Q: The target is a DUF6894 domain-containing protein from Methylobacterium: MPQRYFFRLVHAETVIEDPTGVVADDLDQALVEALAAIAELRTEGELPGDAGDWQLEIKDEAGILLSTLHLD

The starting antibody Fv, with heavy (HC) and light (LC) chains each numbered sequentially, is: VH: QVQLQQSGPGLVKPSQTLSLTCTVAGGSVSSYFRSWSWIRQPAGKGLEWIGRINSSGSTNYNPSLKSRVTISVDTSKNQFSLRLSSVTAEDTAVYYCARGRIEFGLFASGIAVWGKGTTVTVSS VL: AIRMTQSPSSLSASVGDRVTITCQASQDIDNDLNWYQQKPGKAPKLLIYVADKLQTGVPSRFSGSGFGTDFTFTISSLQPEDIATYYCQQDYSYVWTFGQGTKLEIK

Predicted complex (target, then binder):
Amino acid sequence: MPQRYFFRLVHAETVIEDPTGVVADDLDQALVEALAAIAELRTEGELPGDAGDWQLEIKDEAGILLSTLHLD
Amino acid sequence: QVQLQQSGPGLVKPSQTLSLTCTVAGGSVSSYFRSWSWIRQPAGKGLEWIGRINSSGSTNYNPSLKSRVTISVDTSKNQFSLRLSSVTAEDTAVYYCARGRIEFGLFASGIAVWGKGTTVTVSS
Amino acid sequence: AIRMTQSPSSLSASVGDRVTITCQASQDIDNDLNWYQQKPGKAPKLLIYVADKLQTGVPSRFSGSGFGTDFTFTISSLQPEDIATYYCQQDYSYVWTFGQGTKLEIK
């Protein structure tokens, strides 16, 4: 069933949240699309700062952390 | 590399709705962490941001145009579109579609990919 | 909406000159300020983002600086191909705005 997933960018004490989120069929689909987006951003040189140590967190509507992707 | 291909009529009569479409090539209009903008420029004048839409369907519009503007996405055609209602001669301009660099909540970092522009004339 | 005011509105300079354009925001926008170049008949091209970061493929003679309300765009040594109109643009708020533009000509 489609659900809304929420993303945070995290580096040390810095947190950037997207309160809008995205709708995906399941966590696997959200992860696939997020990985594709990260790969595109890396290829275009658009990852924030020196992308080492940045993480992308994925949470559900209840705020439960479902996964973490490294942006290096 | 991502390219933006604009389409739509160049001539629109006053009081009608201007409808423009931008097709995304070499990428997906549904890509996460992106926004898709429309910008216009009357001849010899500056740039005016019209609005944007992100992959979740969330929109932000220029307040001066908000009552007349709709930006939408058609994922099946890999397109995003502008509708501007009740046009007048003041809406005559070159219209650009564009994709931002990474966008994440309020974080944004410029508008890097632009279409070639569509000249729209509003005239009887 | 946040108003962006550029100075000067136009200028002429010689090849090799250092050119400076300023942009002032009506409120504090941190470093959320971008610079674009637009040549006649062409779409704008992003040069500088986040006040001082150079977009990929942009020559190093272009630079930016500033924080808060006052921002500066510099061409260290003007080249003939730099004839264009330059725009600043803020993306601090959800509603984005451009400056009115600065037309640069070569003497």
């Amino acid at each position: 069933m489609p659900q809304r997933y929420f993303f945070r960018l995290v580096h040390a004490e810095t947190v950037i949240e997207d309160p809008t989120g995205v709708v995906a069929d399941d966590l696997d689909q959200a992860l696939v699309e997020a990985l594709a987006a990260i790969a595109e951003l890396r290829t275009e040189g658009e990852l924030p700062g020196d992308a080492g140590d940045w993480q992308l967190e994925i949470k559900d509507e209840a705020g439960i952390l479902l996964s973490t992707l490294h942006l290096d | 590399q991502v390219q933006l291909q604009q389409s739509g009529p160049g001539l629109v009569k006053p009081s009608q709705t201007l409808s423009l479409t931008c097709t995304v090539a070499g990428g997906s209009v549904s890509s996460y962490f992106r926004s898709w903008s429309w910008i216009r420029q009357p001849a010899g004048k500056g740039l005016e941001w019209i609005g944007r839409i992100n992959s979740s369907g969330s929109t932000n519009y220029n307040p001066s145009l908000k009552s007349r503007v709709t930006i939408s996405v058609d994922t099946s055609k890999n397109q995003f579109s502008l509708r501007l209602s009740s046009v007048t001669a003041e809406d005559t301009a070159v219209y650009y579609c564009a994709r931002g660099r990474i966008e994440f909540g309020l974080f944004a970092s410029g508008i890097a990919v632009w279409g070639k522009g569509t000249t729209v004339t509003v005239s009887s | 909406a946040i108003r962006m005011t550029q100075s000067p509105s136009s200028l002429s300079a010689s090849v090799g000159d250092r050119v400076t354009i300023t942009c002032q925001a009506s409120q504090d926008i941190d470093n959320d300020l971008n610079w674009y170049q637009q040549k006649p008949g062409k779409a704008p091209k992003l040069l500088i983002y986040v006040a001082d970061k150079l977009q990929t493929g942009v020559p190093s003679r272009f630079s930016g600086s500033g924080f808060g309300t006052d921002f500066t765009f510099t061409i260290s040594s003007l080249q003939p191909e730099d004839i264009a109109t330059y725009y600043c643009q803020q993306d601090y708020s959800y509603v984005w705005t451009f400056g009115q533009g600065t037309k640069l000509e070569i003497k």

A: Every structure and binding outcome here comes from computation, not measurement.

Q: What do HC Y32I and F104N do in the first trial?

A: They make a far poorer predicted binder than the start, which remains the running best. HC Y32 in CDR-H1 originally lies against target F7, V22 and helix residues A30, E33 and A34, while HC F104 in CDR-H3 covers a patch including target F7, L9 and I16. Removing both rings probably costs hydrophobic packing, but the variant cannot be placed reliably.

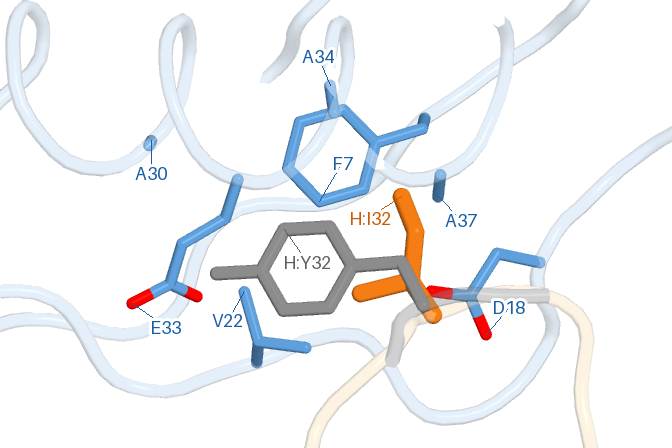
HC Y32I near target F7, V22 and A34, with the old side chain gray, the new one orange and target residues blue. Here and below, any dashes link polar atoms that lie close in one sampled model; a bond that most other predictions lack is treated as absent in the text.

Q: How about HC S55R, S58R and G105A?

A: This variant underperforms badly in silico. The CDR-H2 serines only graze target V22 and T20, and HC G105 brushes target E17 to P19. Larger side chains may not fit there, though no dependable structure shows a clash.

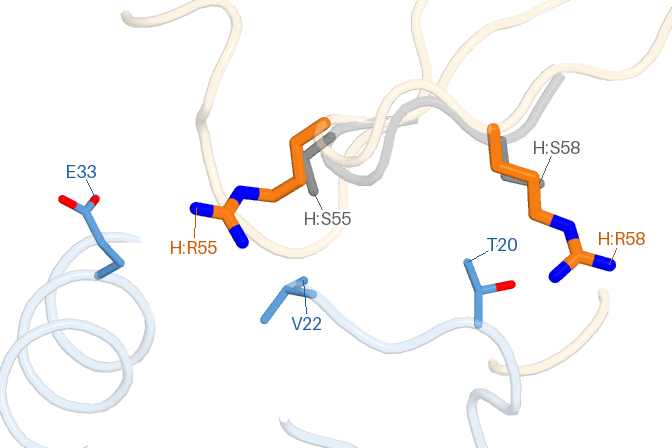
HC S55R and S58R, overlaid on the earlier pose, near target T20, V22 and E33.

Q: And HC N54D with R101S?

A: The pair is predicted to destabilize the complex greatly. Beforehand, HC N54 skims target T20 and HC R101 rests on target E46; the new contacts are uncertain. Both mutations make the binder more negative, which plausibly suits this acidic surface poorly.

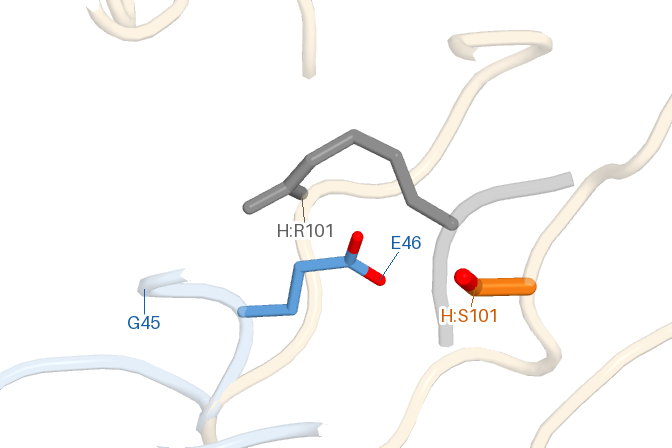
HC R101S, superimposed on the earlier pose, beside target G45 and E46.

Q: What happens with HC S31P and F107I?

A: Together they are expected to hurt severely. HC S31 has only a glancing contact with target E40, while HC F107 leans on target I16. With no clear binding mode afterwards, one can only infer that proline distorts CDR-H1 or that isoleucine lacks the ring's reach.

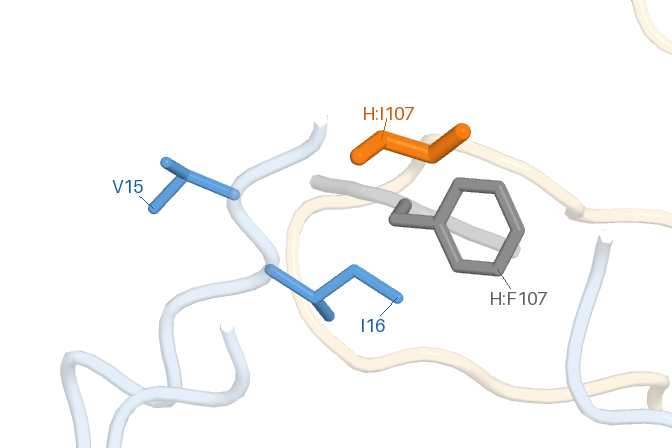
HC F107I beside target V15 and I16.

Q: What about HC G100I and F104G with LC N31D?

A: The result is a much poorer predicted binder, so the start stays the running best. HC G100 lies lightly against target E46, and LC N31 has no consistent partner. Glycine at HC 104 removes a broadly packed ring, a plausible cause, but the variant's placement is unresolved and the mutations cannot be separated.

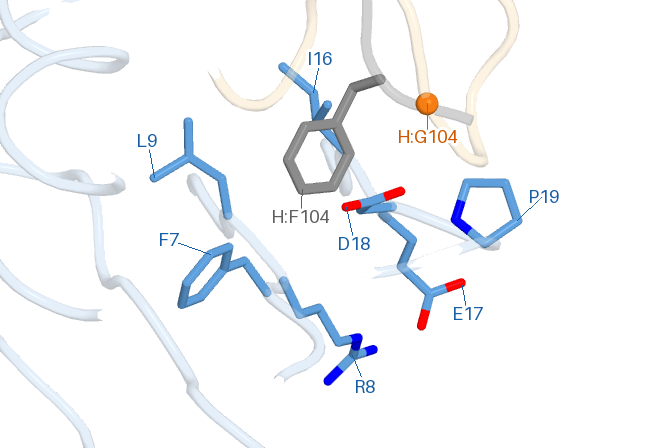
HC F104G among target F7, L9, I16 and D18.

Q: How do HC S31R and F104L fare?

A: They outperform the start by a wide margin in silico, and both carry forward in the new running best. Where serine hardly reached target E40, HC R31 forms salt bridges with target E33 and E40 and lies along A36 and A37. Arginine seems well matched to this helix, offering a charged tip to the glutamates and an aliphatic stem to the alanines. HC L104 covers less than phenylalanine but keeps target L9, I16 and D18, and HC S58 now settles against target T20. Neither mutation is tested alone.

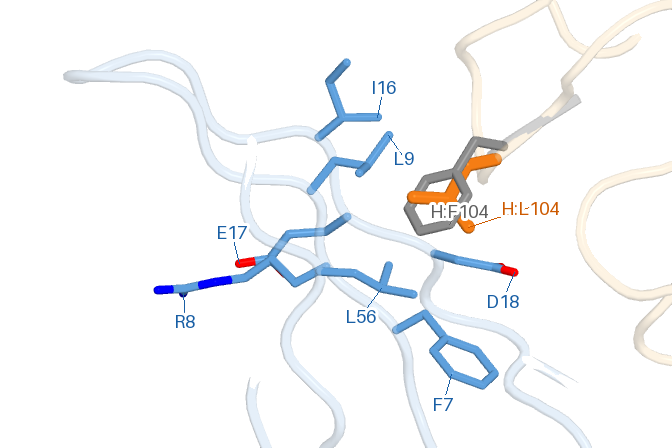
HC F104L among target F7, L9, I16, D18 and L56.

Q: From there, what do HC R31W and N54G do?

A: They are predicted to destabilize the complex sharply. Tryptophan cannot replace the salt bridges from HC R31 to target E33 and E40, and glycine may loosen CDR-H2 near target T20. Either could contribute, as the variant has no trustworthy bound arrangement to inspect.

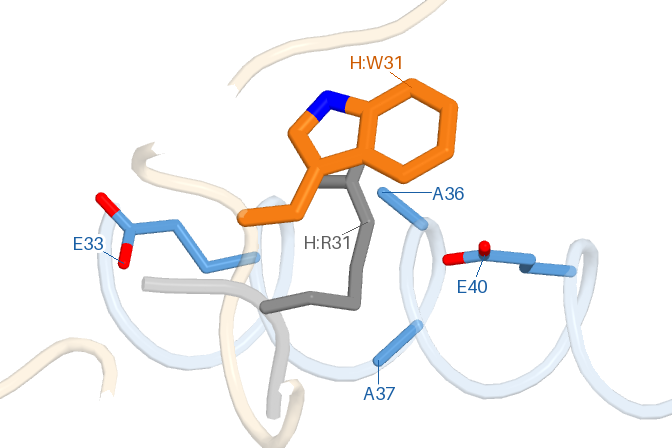
HC R31W beside target E33, A36, A37 and E40.

Q: And HC G27E with S56D?

A: That combination falls far short of the running best in silico. HC G27 sits at the fringe of target E40, and HC S56 brushes target R4 and T20 to V22. The new side chains cannot be located with confidence, but repulsion from the target's acidic residues is a reasonable guess.

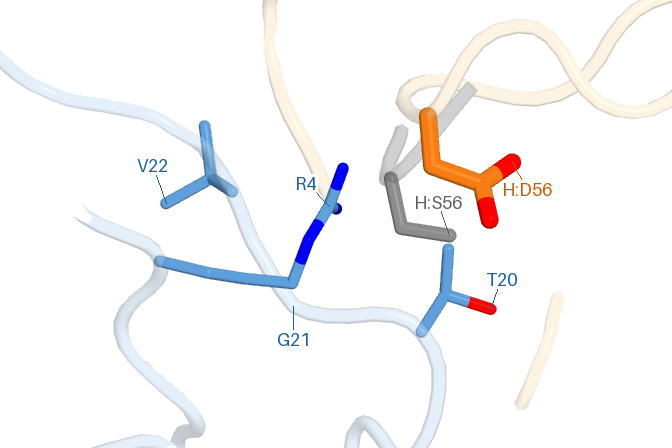
HC S56D near target R4, T20, G21 and V22.

Q: What comes of HC R99K with the reversion L104F?

A: A far poorer predicted binder. HC R99 in CDR-H3 pairs with target E40, E44 and E46, whereas lysine keeps only E44. HC F104 regains target F7, R8 and E17, while HC S58 loses its packing on target T20. Arginine's broad charged group probably spans the glutamates better, although the restored ring may share the blame despite its wider coverage.

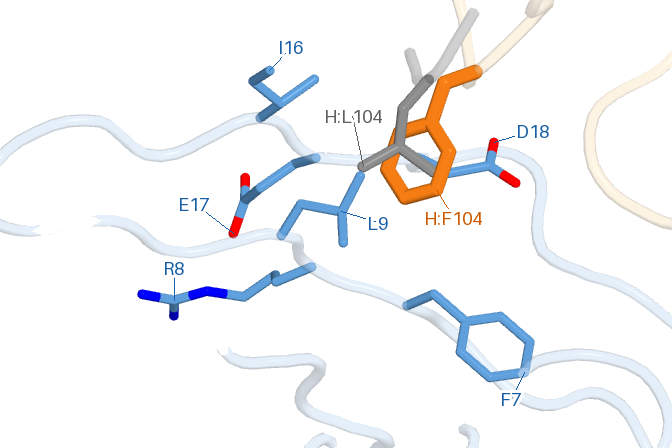
HC L104F among target F7 to L9 and I16 to D18.

Q: What about HC S55D, I102M and L104V?

A: This set is predicted to stabilize the complex, and all three mutations join the running best. HC I102 touched target L41 and made a backbone hydrogen bond to E46; flexible methionine gives up that bond but reaches target P48 as well as L41. The smaller HC V104 keeps only target L9, perhaps letting the loop settle closer: HC G105 gains a backbone hydrogen bond to target D18, and HC F107 reaches target L9. HC F33 also picks up target A34. HC D55, replacing a serine that grazed target V22, sits near the like-charged target D18, so it may be merely tolerated.

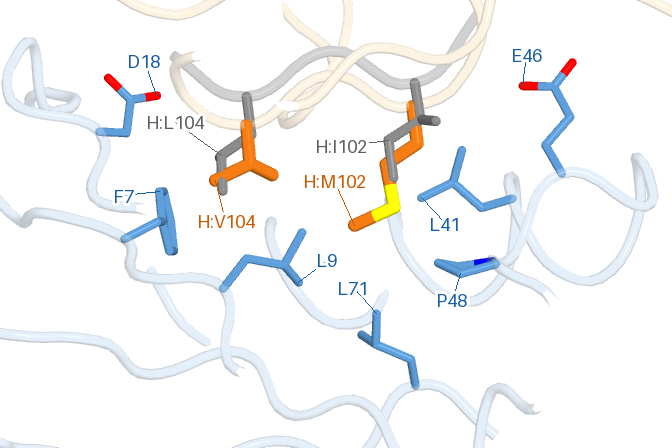
HC L104V and I102M with target L9, D18, L41, E46 and P48.

Q: How does the design respond to HC F33M and R34Y?

A: It underperforms heavily in silico. HC F33 nestles among target F7, A34, A37, L41 and L56, and HC R34 forms salt bridges with target E40, E44 and E46. The variant's geometry is uncertain, but tyrosine lacks the charge, and methionine may fill the hydrophobic site less well.

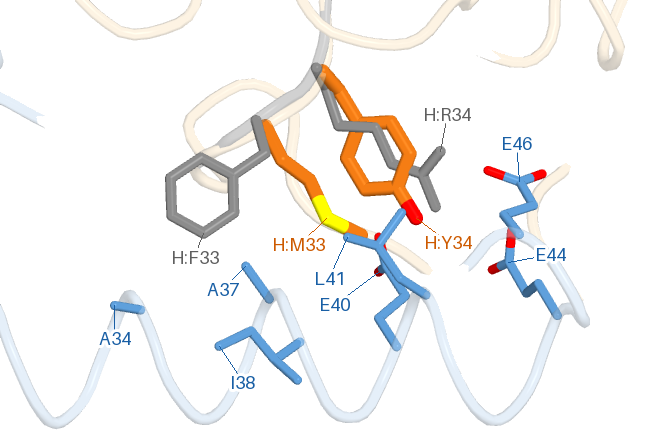
HC F33M and R34Y, overlaid on the earlier pose, near target A37, E40, L41 and E44.

Q: And if HC R34Y comes with M102R?

A: That is also expected to hurt greatly. No reliable complex emerges, but the charge at HC 34 is again gone, and arginine replaces a methionine lying against nonpolar target L41 and P48. Preserving net charge is apparently not enough; its location seems to matter.

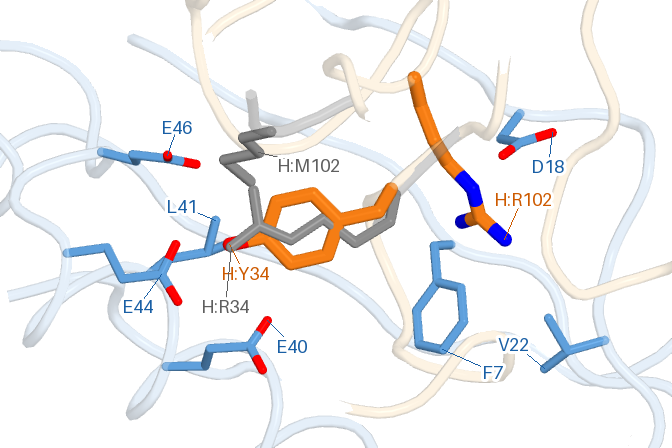
HC M102R and R34Y, mapped onto the earlier pose, with target D18, E40, L41, E44 and E46.

Q: What do HC F107I and LC Y94H give?

A: A poorer predicted binder than the running best. HC F107 spans target L9, I16 and W54, while isoleucine retains only I16. In CDR-L3, LC 94 loses its faint contact with target P19. HC M102 gains a backbone hydrogen bond to target E46, but HC F33 loses target A34 and L41, and HC S58 loses target T20. Thinner packing is the likely cost.

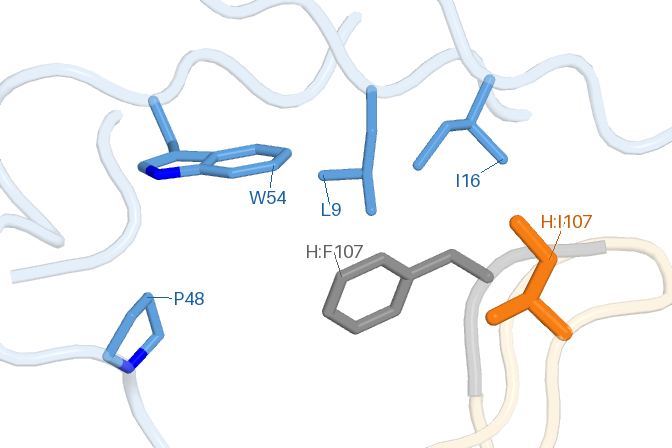
HC F107I near target L9, I16, P48 and W54.

Q: What about HC Y32I, F33P and R34H together?

A: They are predicted to destabilize the complex severely. They remove the neighboring rings that meet target F7 and the helix, and mostly neutral histidine is unlikely to replace arginine's salt bridges. Proline may also bend CDR-H1, though the variant's own contacts remain unresolved.

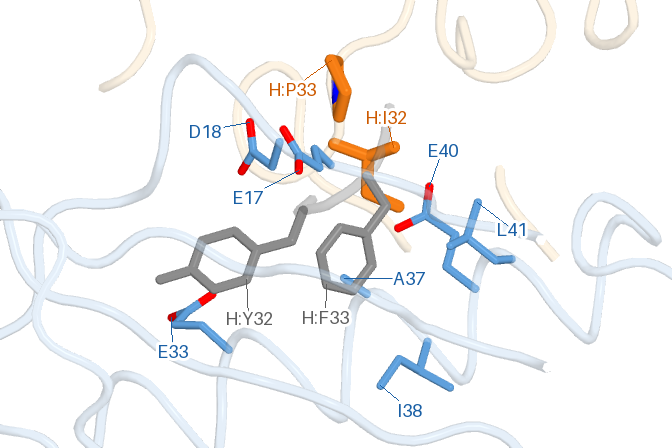
HC Y32I and F33P with target D18, E33, A37, E40 and L41.

Q: And HC Y32L with F33W?

A: The pair underperforms in silico, leaving the running best unchanged. HC L32 keeps most of tyrosine's partners but loses target A30. HC W33 trades target L56 for L9, I38 and a hydrogen bond to D18. CDR-H3 gains contacts with target I16 and E46, yet HC R31 loses its salt bridge to target E33, and HC S56 and S58 lose a hydrogen bond and packing at target T20. The bulkier ring may shift the binder at the expense of these surrounding contacts.

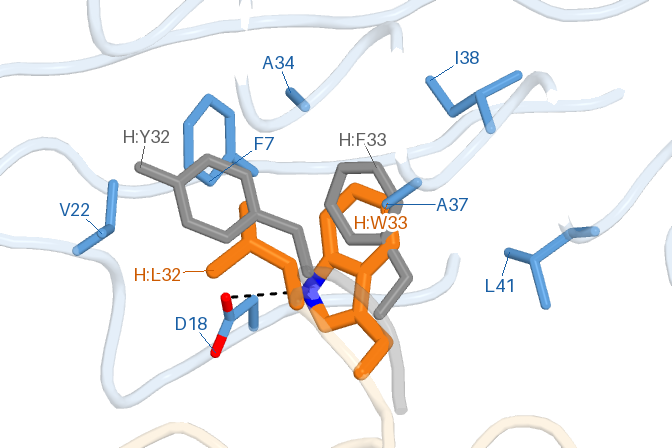
HC F33W and Y32L among target F7, D18, V22, A34, I38 and L41.

Q: Which design comes out best overall?

A: The one carrying HC S31R, S55D, I102M and F104V, a far better predicted binder than the start, with a confidently modelled interface: VH: QVQLQQSGPGLVKPSQTLSLTCTVAGGSVSRYFRSWSWIRQPAGKGLEWIGRINDSGSTNYNPSLKSRVTISVDTSKNQFSLRLSSVTAEDTAVYYCARGRMEVGLFASGIAVWGKGTTVTVSS VL: AIRMTQSPSSLSASVGDRVTITCQASQDIDNDLNWYQQKPGKAPKLLIYVADKLQTGVPSRFSGSGFGTDFTFTISSLQPEDIATYYCQQDYSYVWTFGQGTKLEIK

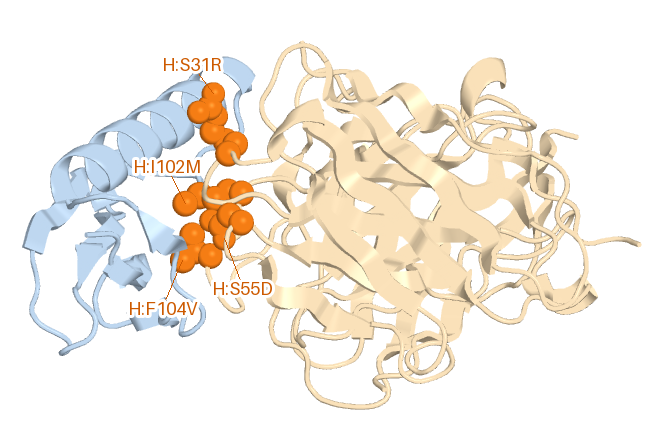
The whole final complex, with the target pale blue, the binder pale orange and side chains that differ from the start as orange spheres.

Q: What does this target want from a binder?

A: The predictions favor hydrophobic packing bordered by positive charge, supplied by the heavy chain. Arginines at HC 31, 34 and 99 meet the acidic stretch of target E33, E40, E44 and E46. Aromatic HC Y32 and F33 cover target F7 and the adjacent helix, and HC F107 covers target L9, I16 and W54. The best combination has methionine at HC 102 against target L41 and P48, a compact aliphatic residue at HC 104, glycine at HC 105, and small polar residues at HC 54, 56 and 58 around target T20.

They disfavor variants that replace those arginines, even with lysine at HC 99, exchange the rings at HC 32, 33 or 107, put arginine at HC 102, strip HC 104 of its hydrophobic side chain, or crowd CDR-H2. Because every trial combines mutations, these preferences for individual positions remain inferences.